# Interface mutations in a minibinder designed against CsoR

The starting design was an 89-residue minibinder modeled against CsoR, a copper-sensing transcriptional repressor from Bacillota. All structures were computed, and all binding outcomes are predictions from them, not measurements.

Target sequence: MHQCEVRHKKRTADEQKKLVTRLKRIEGQVRGIQKMVEDDLYCPDILVQVSAVTSALNSFNKELLACHIRDCVATDIRQGKDESIDELVTVLQKLMK

Starting design: DDEEFIERVADNFDPEDMQDLLRYFLRRAVRIFRNRHQGGHHDSRRLIRILRLFKKALKKKKKKASDKLKTFLSFIIEVIEVLIDILAA

This is the structural model for those sequences.
């Protein structure tokens, strides 16, 4: 029996809410950028806001990856299992691009 | 010798070398725990020392890195920190 195609991670309701709240804030920032474009605001000012959104998404990605490493990857390592190692390295390669 | 090697890898940053090194550390951690489950006595202290040196070198490189490289190095440092924590426990 192998990992199913759709995989789930257990989170407390509080952990899920925290992650979703971060994404809702990022969504609002993107809507703000849309408004700036519609109002023909100065392009460098728009680019500063885009940079802020990029940083917010990177922070979200770092948190999500840290949880995966601490929970799934660490558990596999403690159990002497190497099944998640290649997947982790592949994800890190993709994030470098 | 280990310090010199680790600094050289960090300074000459090559994604393939970094990927291979991370895979090596992760698999070595697996072998340590697999050995412990079989009643073995593999010592993790050398691996922990190497990981701390690597973390230090990467933090130094991160200070001078571009924004994109800083983000990537942050991910690598997080993996290393988790490895140290589980090995030291």

The binder engaged the target mainly through helices 2 and 4. Helix 2 ran from target M96 to the loop at G80–D82, with binder R23 and R27 forming salt bridges to target D86, and R27 also to D82. Helix 4 laid binder F75, V79, V82 and I86 along a largely hydrophobic surface that included target L65, I69, I77 and L92. Each variant was made from, and compared with, the best design so far, and all mutations refer to the binder.

## 1. L22→V, E78→L, V82→I

As a result of L22→V, E78→L and V82→I, predicted affinity increased. On helix 4, E78 had touched target A66 and formed a salt bridge with R70; leucine gave up the bridge and lay against target K62, L65 and A66. The larger I82 kept target I69 and R70 and added A66, while position 22 on helix 2 still only grazed target L92. Broader nonpolar packing may have outweighed the lost charge pair, although binder F75 and V79 also shed some contacts. All three mutations were carried forward.

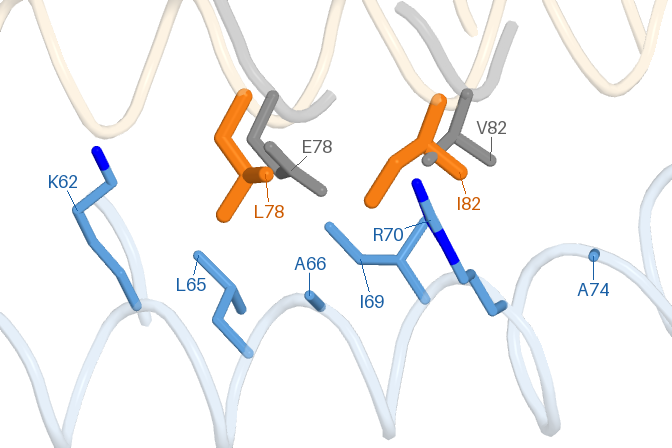
E78→L and V82→I near target K62, L65, A66, I69 and R70, with old side chains gray, new ones orange and target residues blue. The close-ups each come from a single predicted structure, whose polar contacts are dashed; the text goes by what most predictions agree on, which may be fewer bonds.

## 2. R23→E, F75→Y, I86→V

For the R23→E, F75→Y, I86→V variant, the predicted strength of binding shrank. E23 replaced a salt bridge to target D86 with a close pair of negative charges, and the shorter V86 no longer reached target I77. Y75 added a contact with target L65. Repulsion and thinner packing were both plausible causes, and the variant was set aside.

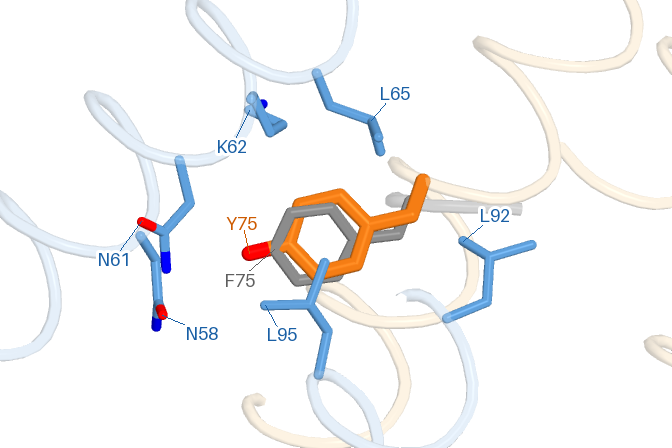
F75→Y beside target N61, K62, L65 and L95.

## 3. V30→N, R34→A, I86→Y

What V30→N, R34→A and I86→Y did was sharply reduce predicted binding. No reliable pose emerged, so only the old contacts offered clues. V30 had nestled against target I77 and the G80–D82 loop, R34 had hydrogen-bonded to the target G80 backbone, and I86 had met target A74, I77 and R78. Polarity, truncation and added bulk, respectively, may have disrupted this end of the interface.

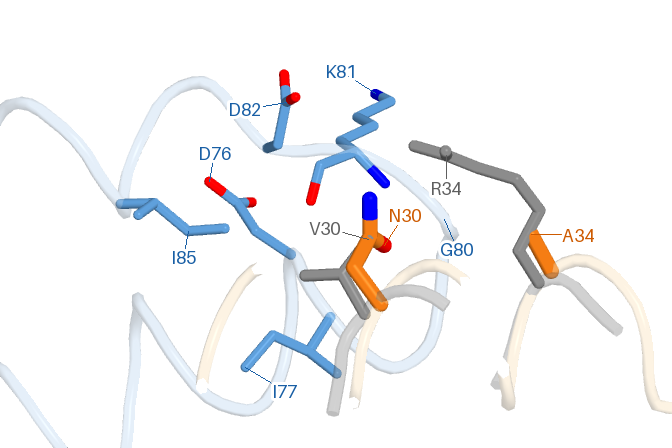
V30→N and R34→A near target I77, G80, K81 and D82.

## 4. L26→A, S74→D, V79→I

Taken together, L26→A, S74→D and V79→I appeared in the prediction to disfavor binding strongly. L26 had rested on target I85, S74 on K62, and V79 on I69 and L92. Alanine might have left a cavity, or isoleucine crowded a snug site, but the complex could not be modeled with enough confidence to tell.

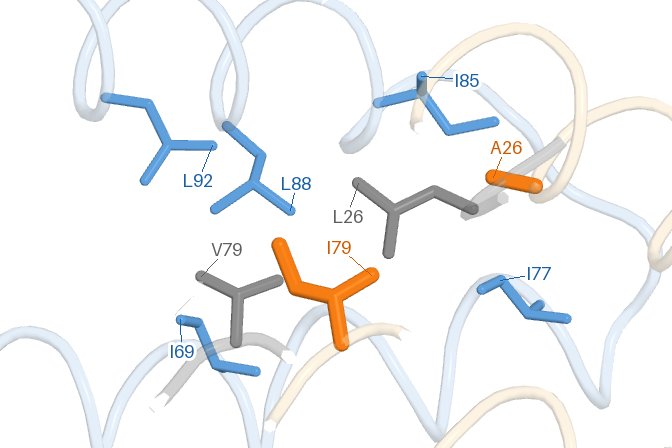
V79→I and L26→A among target I69, I85, L88 and L92.

## 5. V30→A, T71→V, F75→Y

With V30→A, T71→V and F75→Y, predicted affinity was neither clearly raised nor lowered. A30 retained only target G80, losing I77, K81 and D82. V71 touched target N58 as threonine had, while Y75 added a hydrogen bond to target N61 and contact with L65. A gain on helix 4 may have offset a loss on helix 2. The best design so far was unchanged.

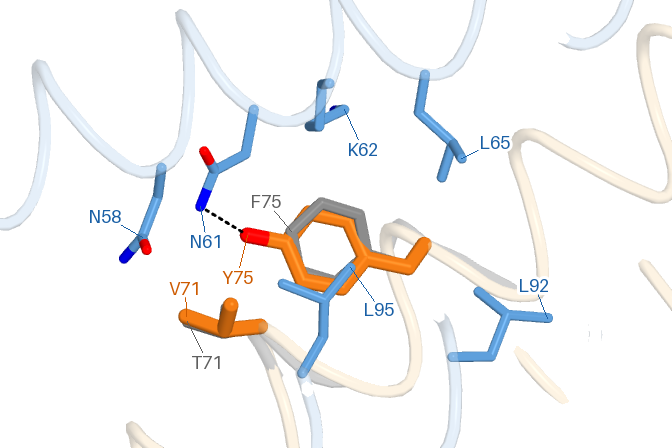
F75→Y and T71→V near target N58, N61, K62 and L65.

## 6. R23→E, F33→Y, R34→K

The R23→E, F33→Y, R34→K variant was predicted to leave the binder much less able to bind the target. E23 again faced the like charge of target D86. K34 still touched target G80 but lacked arginine's hydrogen bond to its backbone, and Y33 preserved the contacts with target I77 and R78. The lost polar interactions on helix 2 offered the likeliest explanation.

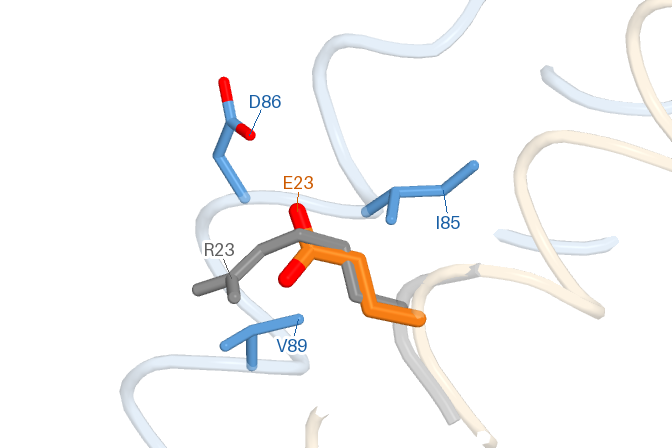
R23→E beside target I85, D86 and V89.

## 7. P15→Q, R23→W, V79→A

As a result of P15→Q, R23→W and V79→A, predicted affinity fell steeply, and the binder's placement became uncertain. P15 had contacted target M96. Tryptophan could not replace the salt bridge from R23 to target D86, and alanine was probably too short to span target I69 and L92 as V79 had. Any of these changes could have contributed.

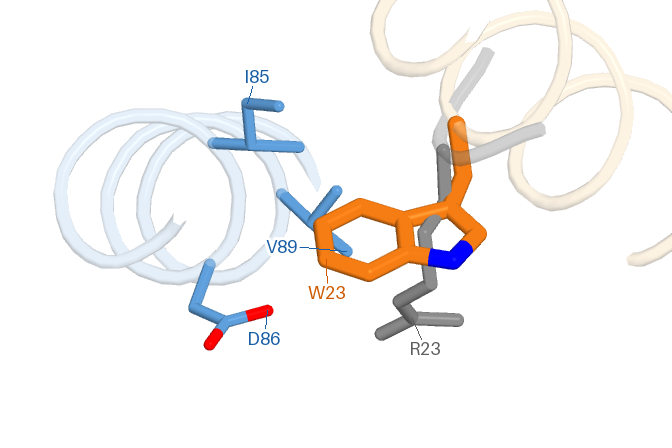
R23→W near target I85, D86 and V89.

## 8. Q19→L, T71→V, F75→Y

For the Q19→L, T71→V, F75→Y variant, the predicted strength of binding grew. On helix 2, L19 traded a hydrogen bond to target Q93 for packing across L92, Q93 and M96, a largely nonpolar patch suited to leucine. V71 stayed on target N58, and Y75 again hydrogen-bonded to N61 and reached L65. A salt bridge between binder D85 and target R70 was lost.

Variant 5 shared both helix 4 mutations, so the difference presumably came from gaining L19, keeping V30, or both. All three mutations were carried forward.

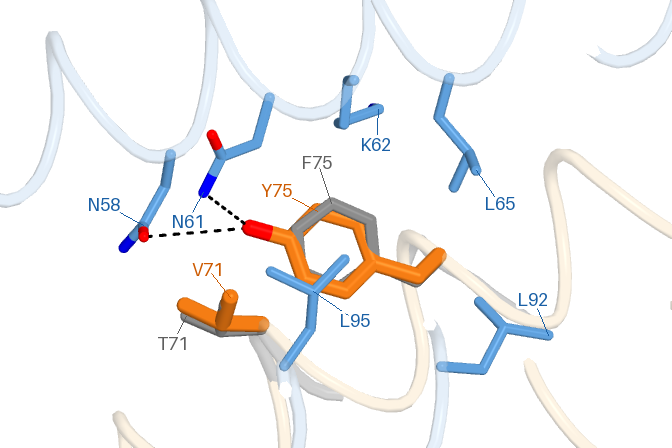
F75→Y and T71→V alongside target N58, N61, L65 and L95.

## 9. R27→Y, V30→A, F33→Y

What R27→Y, V30→A and F33→Y did was reduce predicted binding. Y27 stayed against target D82, I85 and D86 and hydrogen-bonded to D86, but a neutral ring could not maintain the salt bridges. A30 touched only target I77, and Y33 made the same contacts as phenylalanine. Weaker charge pairing and poorer coverage of the loop probably contributed.

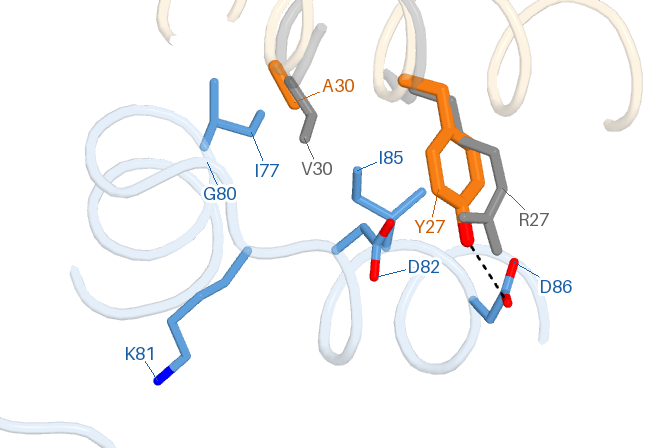
V30→A and R27→Y near target I77, G80, D82 and D86.

## 10. R23→E, V30→A, F33→Y

In combination, R23→E, V30→A and F33→Y appeared to disfavor binding in the model. E23 sat close to the acidic target D86, A30 withdrew from the target G80–D82 loop, and Y33 remained on target I77 and R78. The decline resembled that of variant 9, which also combined A30 and Y33 with the loss of an arginine.

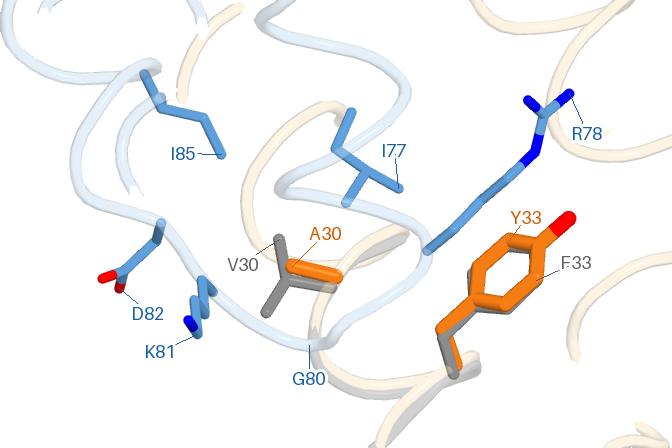
V30→A and F33→Y beside target I77, R78 and the G80–D82 loop.

## 11. R23→E, F33→Y, S74→D

With R23→E, F33→Y and S74→D, predicted affinity was lowered. D74 formed a new salt bridge with target K62, but E23 opposed target D86, and binder P15 and Y75 slipped away from target M96 and L65, respectively. Y33 kept its partners. Any benefit from the new charge pair seemed too small to cover these losses.

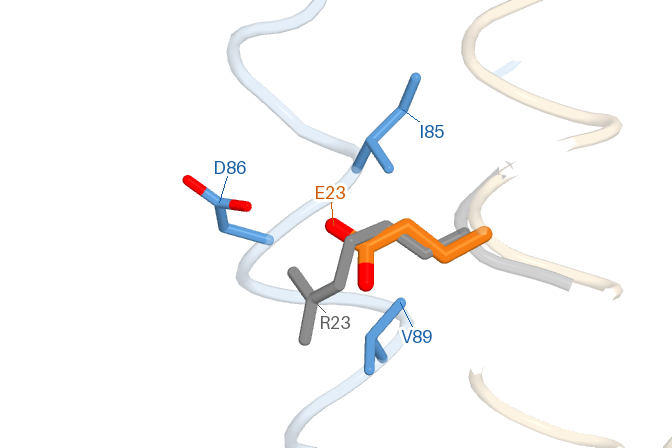
R23→E next to target D86 and V89.

## 12. A29→K, Y75→G, I82→M

The A29→K, Y75→G, I82→M variant was predicted to leave the binder far less able to bind, and it yielded no dependable pose. Glycine removed the ring that had covered target N61, K62, L65 and L95, and may also have destabilized helix 4. A29 had only brushed target I77, whereas I82 had fitted against A66, I69 and R70; the effects of their longer replacements were unresolved.

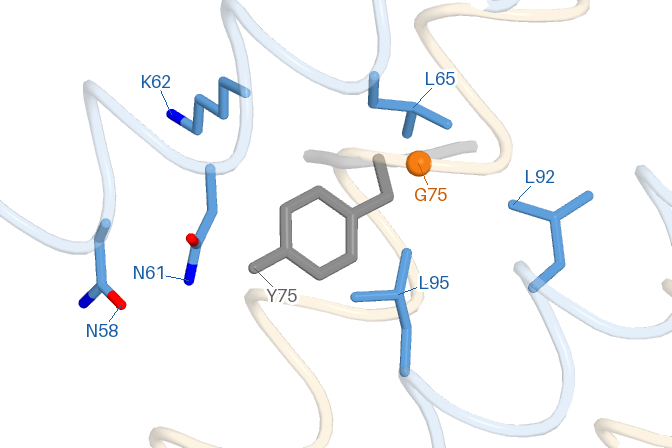
Y75→G near target N61, K62, L65 and L95.

## 13. L19→K, H37→E, Y75→R

As a result of L19→K, H37→E and Y75→R, predicted affinity dropped sharply. No convincing complex was obtained. K19 and R75 put charges where leucine and tyrosine had covered hydrophobic target residues, including L92, M96, L65 and L95, and arginine might also have been repelled by target K62. H37 had made only marginal contact with target R78 and Q79.

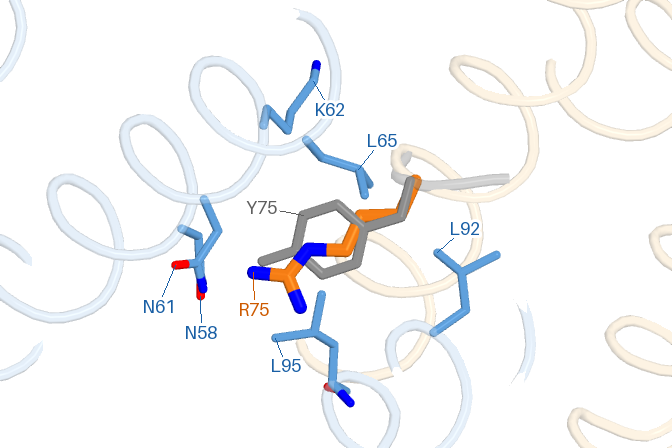
Y75→R, laid onto the earlier design's pose, near target N61, K62, L65 and L95.

## 14. R8→A, R23→E, G40→F

For the R8→A, R23→E, G40→F variant, the predicted strength of binding shrank greatly, with no well-defined pose. Neither R8 on helix 1 nor G40 in a loop had contacted the target consistently. Earlier variants with E23 had still docked, so losing the bridge to target D86 seemed an incomplete explanation. Replacing the loop glycine may have strained the binder's own fold.

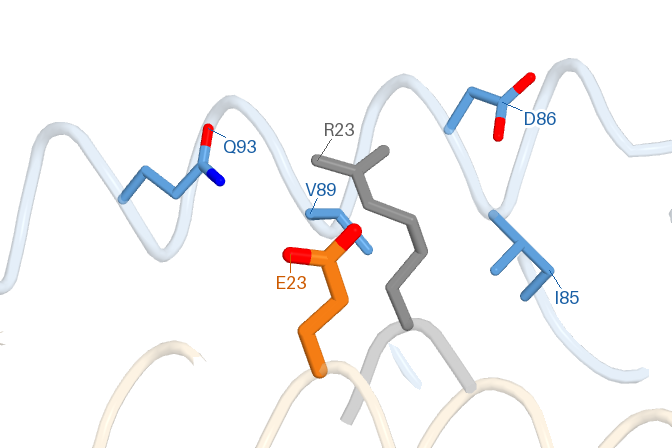
R23→E near target D86, V89 and Q93.

## 15. L26→I, Y75→H, L78→Y

What L26→I, Y75→H and L78→Y did was cut predicted binding severely, leaving the pose undetermined. Isoleucine changed the shape presented to target I85, histidine offered target L65 and L95 a smaller, more polar ring, and tyrosine added bulk where L78 had met target K62, L65 and A66. A poorer steric fit was plausible but could not be traced to one site.

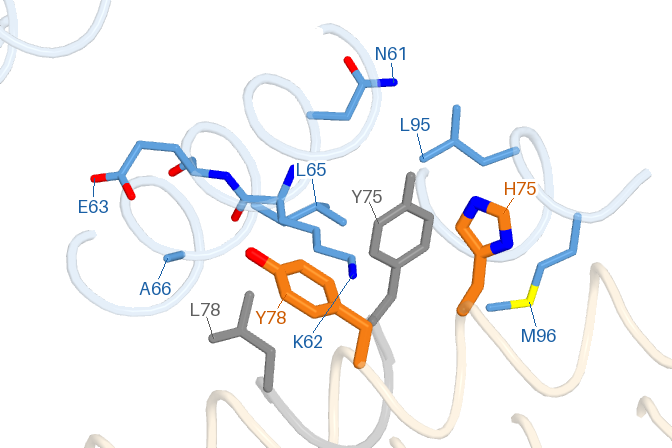
Y75→H and L78→Y near target N61, K62, L65, A66 and L95.

## 16. L26→K, R27→V, R34→Q

Taken together, L26→K, R27→V and R34→Q appeared in the prediction to disfavor binding heavily. Lysine brought a charge to the site facing hydrophobic target I85, valine could not pair with target D82 or D86, and glutamine may have been too short to reach the target G80 backbone. Without a trustworthy pose, these explanations remained tentative.

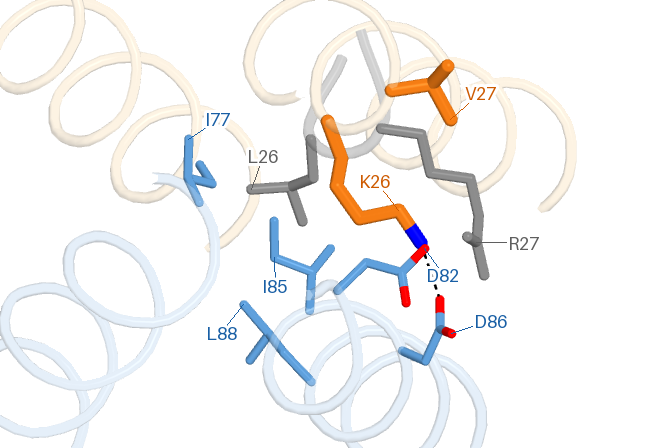
L26→K and R27→V near target D82, I85 and D86.

## 17. R27→E, F33→I, I82→Q

With R27→E, F33→I and I82→Q, predicted affinity was greatly lowered. E27 lost the salt bridges to target D82 and D86 and scarcely reached I85. I33 kept target I77 but not R78, and binder V30 shifted off the G80–D82 loop. Q82 gained a hydrogen bond to target R70 but placed a polar group beside A66 and I69. The charge reversal may have helped push helix 2 away from the acidic patch.

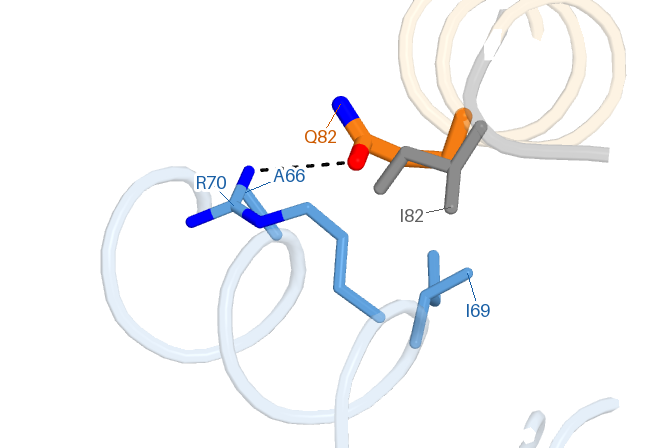
I82→Q beside target A66, I69 and R70.

## 18. L26→M, F72→Y, L78→K

The L26→M, F72→Y, L78→K variant was predicted to leave the binder much less able to bind the target. M26 reached target V73 and L88 as well as I85, and Y72 remained on M96. K78, however, kept only target A66, perhaps because its charge suited neither K62 nor L65. Binder R27, S74 and V79 also lost packing contacts, suggesting that the extra reach of methionine came amid a generally looser fit.

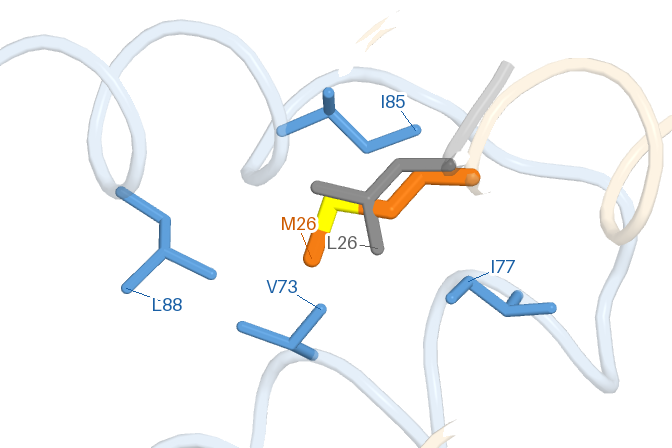
L26→M among target V73, I77, I85 and L88.

## The final design and what the target wants

Variant 8 was the best design overall, carrying Q19→L, L22→V, T71→V, F75→Y, E78→L and V82→I. It was predicted to bind far better than the starting design, with a confidently modeled interface.

Final design: DDEEFIERVADNFDPEDMLDLVRYFLRRAVRIFRNRHQGGHHDSRRLIRILRLFKKALKKKKKKASDKLKVFLSYIILVIEILIDILAA

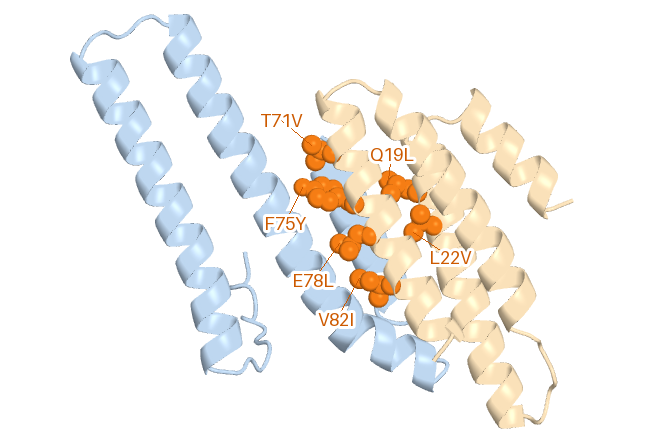
The final complex, with the target pale blue, the binder pale orange and side chains that differ from the start as orange spheres.

Because mutations were always combined, preferences at individual positions remain inferences. On binder helix 4, the predictions favored a continuous, mostly nonpolar face: a large aromatic at 75, such as tyrosine bonding to target N61, and aliphatic L78, V79, I82 and I86 along the target surface from L65 to I77. On helix 2, they favored L19 against target L92 and M96, L26 against I85, and V30 and F33 around I77. They also favored arginines at binder 23 and 27 for target D86 and D82, and at 34 for the G80 backbone.

The predictions argued against acidic or neutral replacements for those arginines, charges at binder 19, 26, 75 or 78, and truncation at 26, 75 or 79. A new polar contact alone was no guarantee of better predicted binding when packing or existing salt bridges were lost elsewhere.